Editing a nanobody against a HicB family antitoxin

A leucine on a short loop between helices sat at the center of the binding site, with a run of glutamates along the helix that followed it. The target was a bacterial HicB family antitoxin, part of a toxin-antitoxin system. All structures and all shifts in binding were computed, and none was checked by experiment.

Target sequence: MGRPKKPDSNPTDYKRGFNAENYERLYPWARRGRKAFYTMAAKQAGLSLNEFIIAAIEEKMERDSPDTYKQMQEETKN

Starting nanobody: DVQLQESGGGLVQAGGSLRLSCAASGSSIRSYVVGWWRQAPGKEREFVARIWRGSNIRLADSVKGRFTISIDSAENTLALQMNRLKPEDTAVYYCFAYRGRNYWGQGTQVTVSS

A model of the two together, with the target as the first chain:
Amino acid sequence: MGRPKKPDSNPTDYKRGFNAENYERLYPWARRGRKAFYTMAAKQAGLSLNEFIIAAIEEKMERDSPDTYKQMQEETKN
Amino acid sequence: DVQLQESGGGLVQAGGSLRLSCAASGSSIRSYVVGWWRQAPGKEREFVARIWRGSNIRLADSVKGRFTISIDSAENTLALQMNRLKPEDTAVYYCFAYRGRNYWGQGTQVTVSS
């Protein structure tokens, strides 16, 4: 029995090889129904949902954990 | 807060080039997602290009290979170099910045004639 497919994506379209070398997954769960709104907000910001989540996390780090933020920027160049 | 002012719009022949500029004041644009959206008459505003974290670039498929987006951090400006322009590129072009909220310029008209 296969996994249910998402309405707007297909797991087979995912480019896993590139992502595995340069990226790690985060596994946040959101309350049902909120993903569509996050996606709309991301689009308004000119970002994918993934980019929007990362931007939000990094904005929070820069504000609330500035030493850790600076260290991350120096060590990972992202 | 950041304030954005576009310049460089105008009338150009198809196949030609035009360079748009966006001057930012109030804050450094390096700390924003910055970019360009456009709106043709009777159509919804559409994404054109953006830079995130000063170097992460995304372009709409319709402009890849023809448009280039760049930042001049010393002048605190964003630019859009538009080459091989087509009549379909005719629109008002808006400079855009995002960090926690959206900021927009007033827009500059680009008209591409056949």
């Amino acid at each position: 029995m296969g996994r249910p497919k998402k309405p707007d994506s297909n797991p087979t379209d995912y480019k896993r090889g590139f992502n595995a070398e340069n990226y790690e997954r985060l596994y946040p769960w959101a309350r049902r129904g909120r993903k569509a709104f996050y996606t709309m907000a991301a689009k308004q910001a000119g970002l994918s949902l993934n980019e929007f989540i990362i931007a939000a996390i990094e904005e929070k780090m820069e504000r609330d954990s500035p030493d850790t933020y600076k260290q991350m920027q120096e060590e990972t160049k992202n | 807060d950041v304030q954005l002012q576009e310049s460089g719009g105008g009338l150009v022949q198809a196949g030609g080039s035009l360079r748009l500029s966006c001057a930012a004041s109030g804050s450094s644009i390096r700390s924003y997602v910055v970019g360009w959206w456009r709106q043709a008459p009777g159509k919804e505003r559409e994404f054109v290009a953006r830079i995130w974290r000063g170097s992460n670039i995304r372009l709409a498929d319709s402009v890849k290979g023809r448009f280039t987006i760049s930042i001049d951090s010393a002048e605190n400006t964003l630019a859009l170099q538009m080459n091989r322009l087509k009549p379909e590129d005719t629109a008002v072009y808006y400079c855009f910045a995002y960090r926690g909220r959206n900021y927009w310029g007033q827009g500059t008209q680009v008209t591409v004639s056949s």

Residues were numbered sequentially along each chain, not by an antibody scheme. At the start, binder Val33 and Trp52 lay against that leucine, target Leu47. Binder arginines paired with target Glu51, Glu58 and Glu62, while aromatic rings from CDR3 covered target Ala45. Each design was made from the best one so far, called the template, and compared with it.

1. Phe96Tyr with Tyr98Glu was predicted to destabilize the complex, and neither edit was kept. Both CDR3 rings had rested on target Ala45, and Tyr98 also met target Phe52. The variant could not be placed reliably. A carboxylate probably suited this nonpolar patch poorly, although the added hydroxyl at position 96 may have contributed.

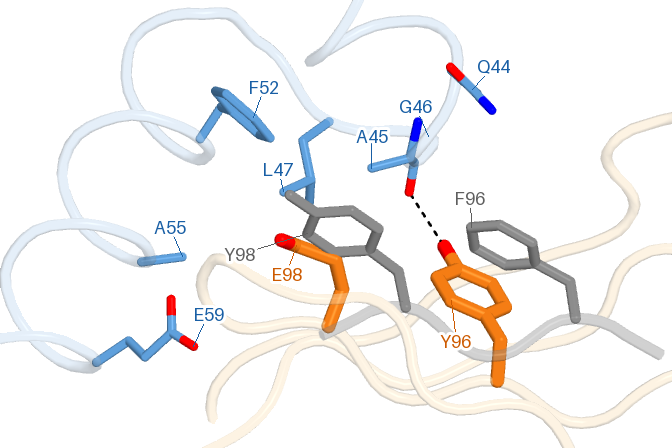
Tyr98Glu and Phe96Tyr near target Ala45 and Phe52, with old side chains in gray, new ones in orange and target residues in blue. The close-ups each come from a single predicted structure, whose polar contacts are dashed; the description keeps to bonds found in a majority of the models.

2. Asn56Lys ranked about level with the template and was not adopted. This CDR2 asparagine had grazed target Glu51, and the lysine only brushed target Asn78. The added positive charge found no salt-bridge partner, even beside an acidic surface.

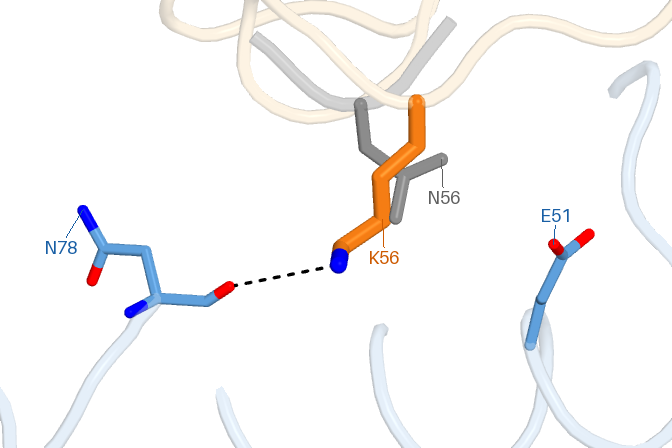
Asn56Lys with target Glu51 and Asn78.

3. A design combining Ser31Asp, Arg53Gly and Asn102Phe was predicted to bind worse and was dropped. Arg53 in CDR2 had formed a salt bridge with target Glu58, whereas Ser31 in CDR1 had no lasting contact and Asn102 in CDR3 only skimmed target Gln44 and Ala45. No dependable pose emerged. Loss of the bridge was a plausible cause, but it was not isolated.

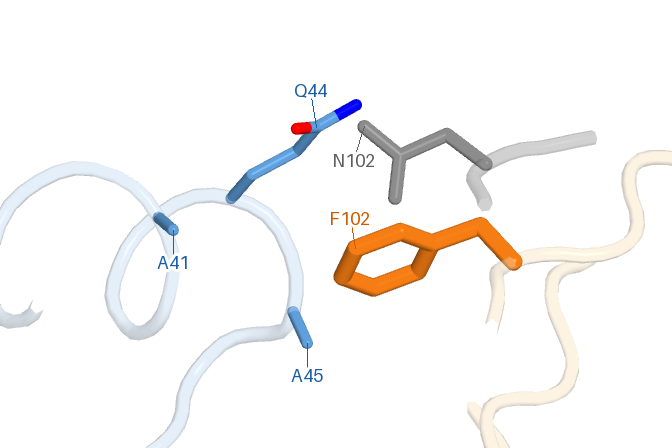
Asn102Phe beside target Ala41, Gln44 and Ala45.

4. Arg58His, Arg99Asn and Gly100Lys together ranked worse, so the template stood. Binder Arg58 had paired with target Glu51. In CDR3, Arg99 had lain along target Glu59 and bridged to Glu62, with binder Gly100 just reaching Glu59. The new arrangement was uncertain, but the lysine apparently could not make up for replacing the long, charged arginines with shorter, largely neutral residues.

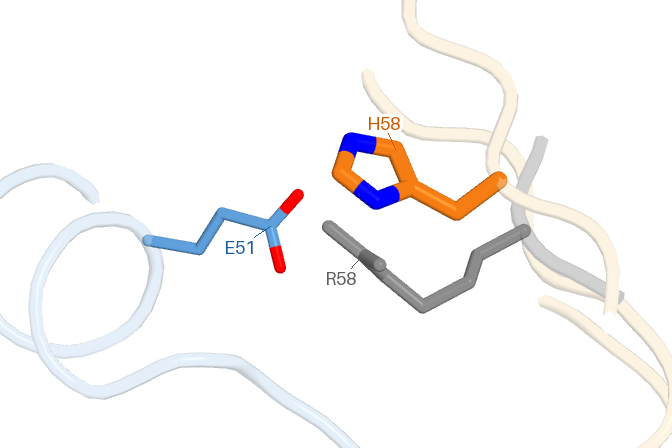
Arg58His next to target Glu51.

5. Tyr98His left predicted binding essentially unchanged, and the tyrosine was retained. Histidine still lay against target Ala45 but no longer packed against target Phe52. A smaller, more polar ring therefore seemed adequate here, which suggested that the Phe52 contact was dispensable in this template.

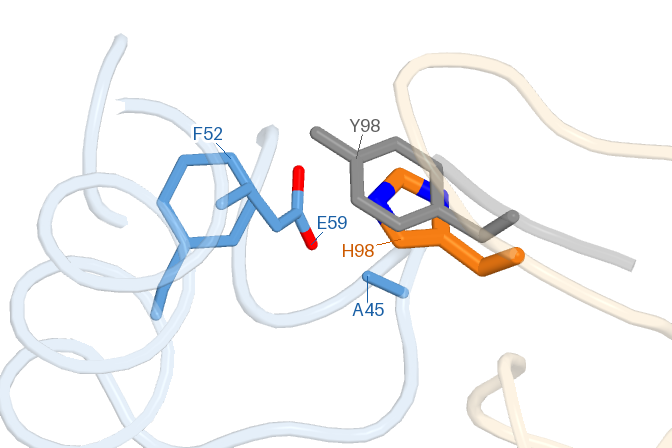
Tyr98His with target Ala45, Phe52 and Glu59.

6. Pairing Arg53His with Tyr98Ser was predicted to destabilize the complex, and the pair was discarded. The variant had no trustworthy pose. Histidine is shorter than arginine and mostly uncharged, making it a doubtful partner for target Glu58, and serine has no ring to cover target Ala45 and Phe52. Either loss could have accounted for the result.

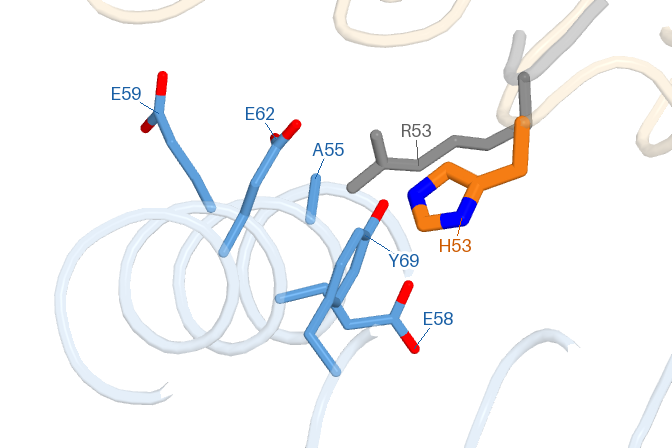
Arg53His near target Ala55, Glu58 and Glu62.

7. Val33Phe on its own ranked worse, so valine stayed. This small CDR1 side chain had fitted against target Leu47, which binder Trp52 also contacted. The phenylalanine variant could not be positioned with confidence. Since both side chains are hydrophobic, the likely problem was too little room for a ring.

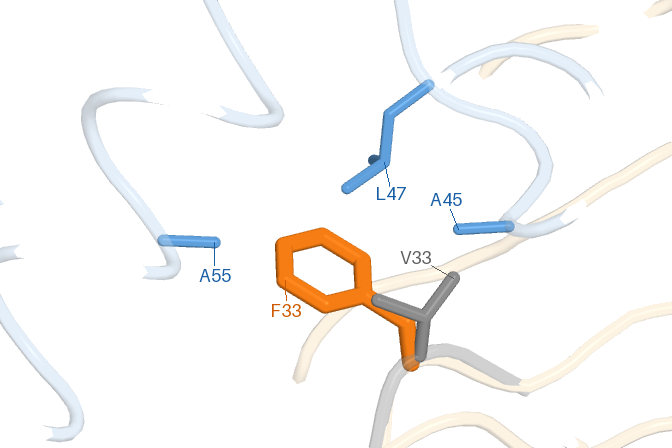
Val33Phe laid onto the earlier design's pose, with target Ala45, Leu47 and Ala55.

8. Ser31Asp alone ranked much the same and was not carried forward. Neither residue held a steady contact with the target, although binder Trp52 lost its packing against target Ile54. This suggested that design 3 had suffered mainly from its other edits.

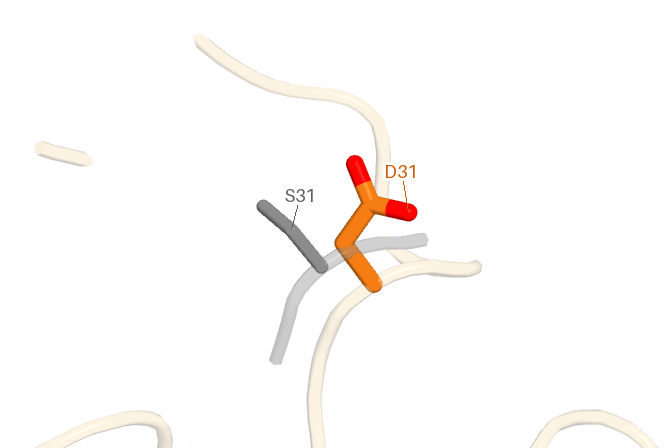
Ser31Asp, with no target residue near enough to draw.

9. Ser31Asp, Arg53Lys and Arg99Tyr were together predicted to stabilize the complex, and this design became the template. Lys53 preserved the salt bridge to target Glu58. Tyr99 lay along target Glu59, as the arginine had, and replaced the bridge to Glu62 with a hydrogen bond. The backbone of binder Gly100 gained a hydrogen bond to Glu59. Asp31 sat near the like charge of target Glu62, so a better seated CDR3 may have outweighed some repulsion, but no single edit could be credited.

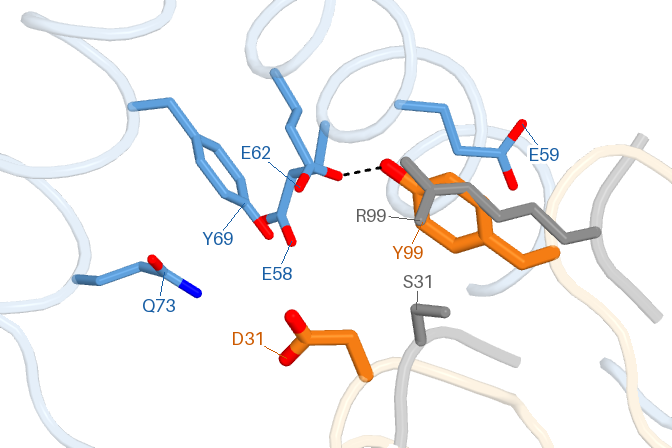
Arg99Tyr and Ser31Asp with target Glu58, Glu59 and Glu62.

10. With Arg58Leu and Tyr99Ala, the nanobody was predicted to bind worse, and both edits were dropped. In the new template, binder Arg58 only grazed target Ser48, while Tyr99 engaged target Glu59 and Glu62. The variant's placement was unresolved. Removing the ring and its hydroxyl looked like the greater loss, though the leucine could not be cleared of blame.

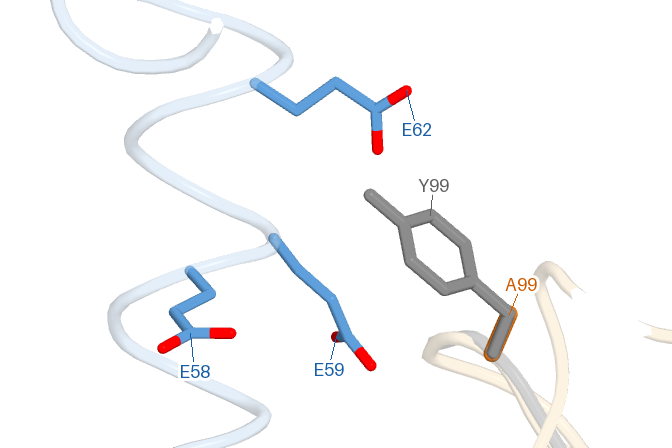
Tyr99Ala facing target Glu58, Glu59 and Glu62.

11. Tyr99Asn ranked far worse, and tyrosine stayed. No reliable pose was found, but this single edit showed how much the template depended on position 99. Asparagine can form hydrogen bonds, yet it probably lacked both the length to reach target Glu62 and the surface to cover Glu59, which arginine and tyrosine had each supplied.

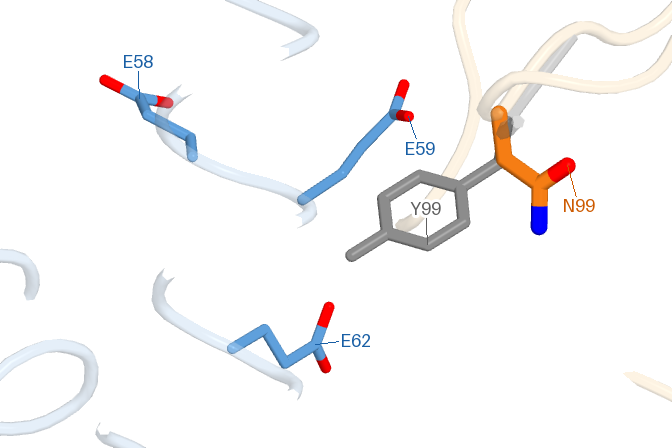
Tyr99Asn laid onto the earlier design's pose, beside target Glu58, Glu59 and Glu62.

12. The CDR3 edits Tyr98Ser, Gly100Ser and Asn102Leu were predicted to destabilize the complex severely and were discarded. In the template, Tyr98 covered target Ala45 and Phe52, the Gly100 backbone bonded to target Glu59, and Asn102 hydrogen-bonded to the backbone of target Gln44. The variant had no clear pose. Lost ring packing, a less flexible backbone and a missing amide were all possible causes.

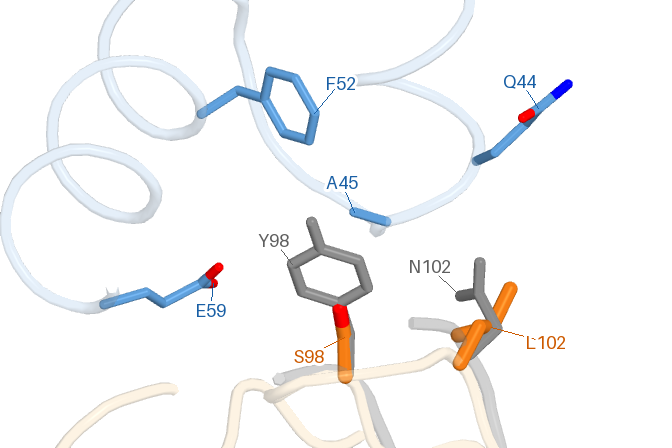
Tyr98Ser and Asn102Leu overlaid on the earlier design's pose, with target Gln44, Ala45 and Phe52.

13. Asp31Ser with Arg50Gly was predicted to bind far worse, leaving the template in place. Arg50 in CDR2 had hydrogen-bonded to the backbone of target Gly46 and formed a salt bridge with Glu51. Restoring Ser31 removed a negative charge near target Glu62, and that exchange had mattered little in design 8. Suspicion therefore fell on the lost arginine, although the variant could not be modelled confidently.

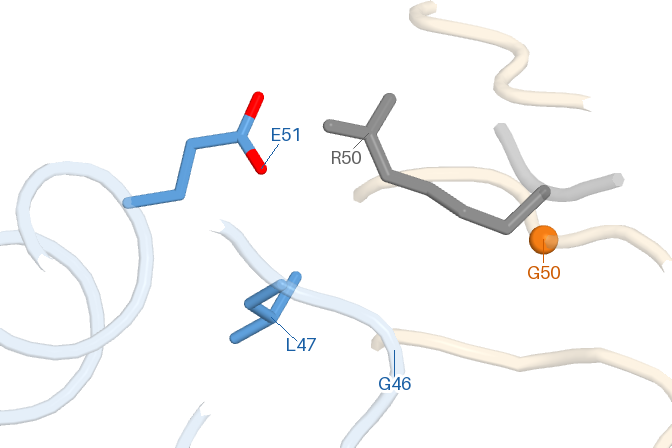
Arg50Gly near target Gly46, Leu47 and Glu51.

14. Arg50Lys plus Arg58Gln ranked far worse and was not kept. Binder Arg58 had only a glancing contact with target Ser48. Lysine conserved the charge at position 50, but perhaps could not span the target's Gly46 backbone and Glu51 as the broad guanidinium group had. With paired edits and no dependable pose, this remained an inference.

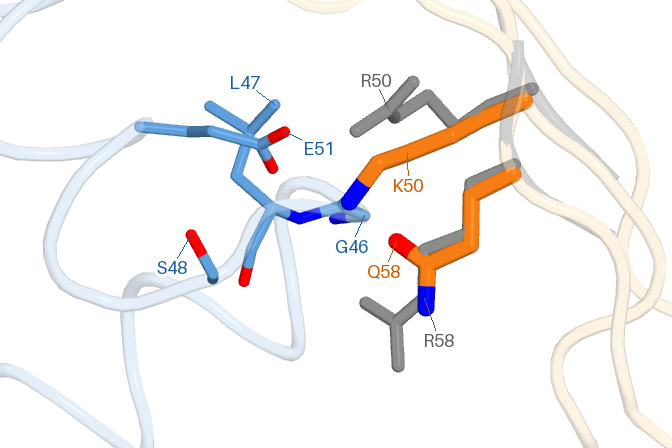
Arg50Lys and Arg58Gln overlaid on the earlier design's pose, with target Gly46, Ser48 and Glu51.

15. Combining Asp31Ala, Phe96Lys and Gly100Tyr was predicted to destabilize the complex greatly, so the template stood. Phe96 had lightly touched target Ala45 and Gly46, and Gly100 had bonded through its backbone to target Glu59. The new geometry was uncertain. A charge beside a nonpolar surface, or bulk in place of glycine, may have outweighed any relief from removing Asp31 near target Glu62.

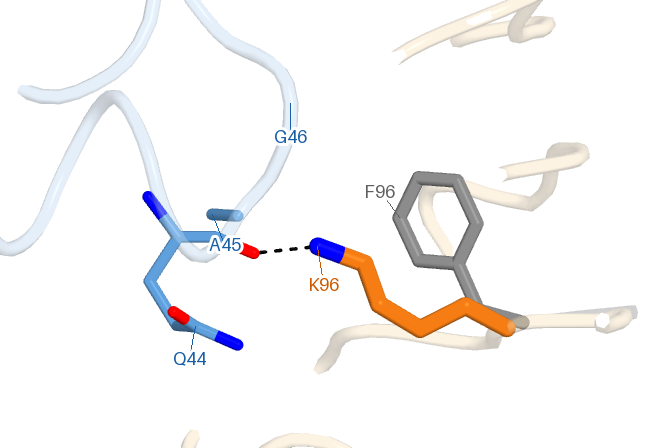
Phe96Lys with target Gln44, Ala45 and Gly46.

16. Asn56Arg with Asn102Ser was predicted to bind far better, and both edits entered the template. Where Asn56 had grazed target Glu51, Arg56 hydrogen-bonded to the backbone of Asn78, the target's last residue, and binder Lys53 gained packing there too. Ser102 gave up the bond to target Gln44 and made no lasting contact. Arginine may have secured the chain end in a way lysine had not in design 2, but the templates differed and these edits were not separated.

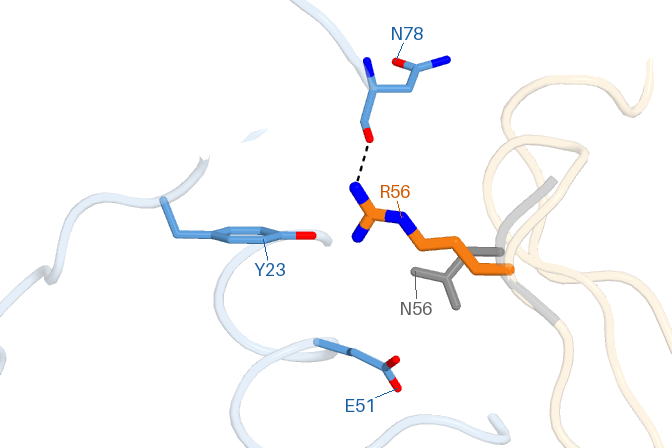
Asn56Arg among target Tyr23, Glu51 and Asn78.

17. Ile29Ser ranked better and was kept. Neither side chain at this CDR1 position made steady contact with the target. However, the neighboring binder Arg30 now packed against target Glu62 and formed a salt bridge with it, while binder Asp31 came near the like charge of target Glu58. The effect seemed indirect, perhaps because the smaller residue let the loop settle differently.

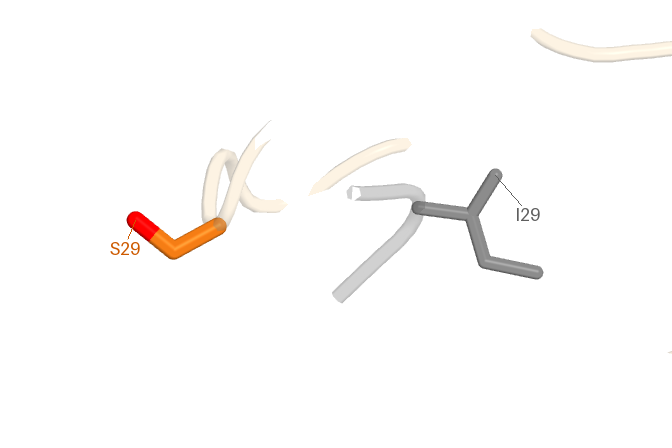
Ile29Ser, with the old binder laid onto the new pose and no target residue near enough to draw.

Design 17 was the best overall. It ranked far better than the starting nanobody, had a confidently predicted interface, and carried Ile29Ser, Ser31Asp, Arg53Lys, Asn56Arg, Arg99Tyr and Asn102Ser.

Final nanobody: DVQLQESGGGLVQAGGSLRLSCAASGSSSRDYVVGWWRQAPGKEREFVARIWKGSRIRLADSVKGRFTISIDSAENTLALQMNRLKPEDTAVYYCFAYYGRSYWGQGTQVTVSS

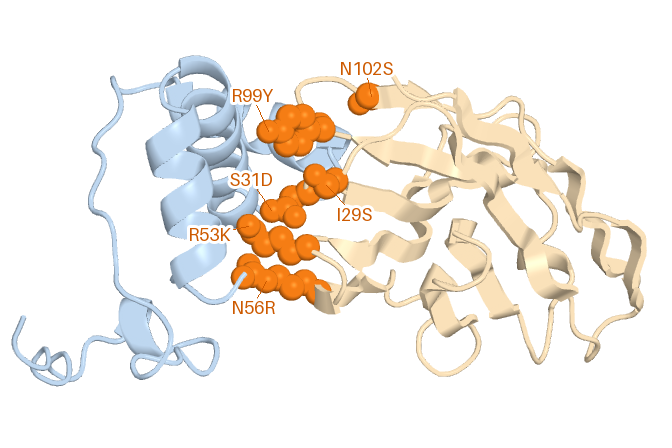
The whole final complex, with the target in pale blue, the binder in pale orange and side chains that differ from the start as orange spheres.

The predictions favored a close-fitting nonpolar center: binder Val33 and Trp52 on target Leu47, framework Trp37 and Phe47 on target Gln44 and Gly46, and rings at binder positions 96 and 98 over target Ala45. Histidine was tolerated at 98.

Around that center, they favored long side chains able to reach the target's glutamates. Binder Arg50 met Glu51 and the Gly46 backbone, lysine or arginine at 53 met Glu58, and Arg30 met Glu62 once position 29 was serine. Not every glutamate needed a positive partner, since binder Tyr99 and the Gly100 backbone engaged Glu59 through packing and hydrogen bonding. At the edge, binder Arg56 and Lys53 held target Asn78.

The predictions disfavored a bulky ring at binder position 33 and a short side chain at 99. On the weaker evidence of combined edits, they also argued against replacing Arg50, even with lysine, removing the positive charge at 53, putting lysine at 96 or serine or glutamate at 98, and giving Gly100 a side chain.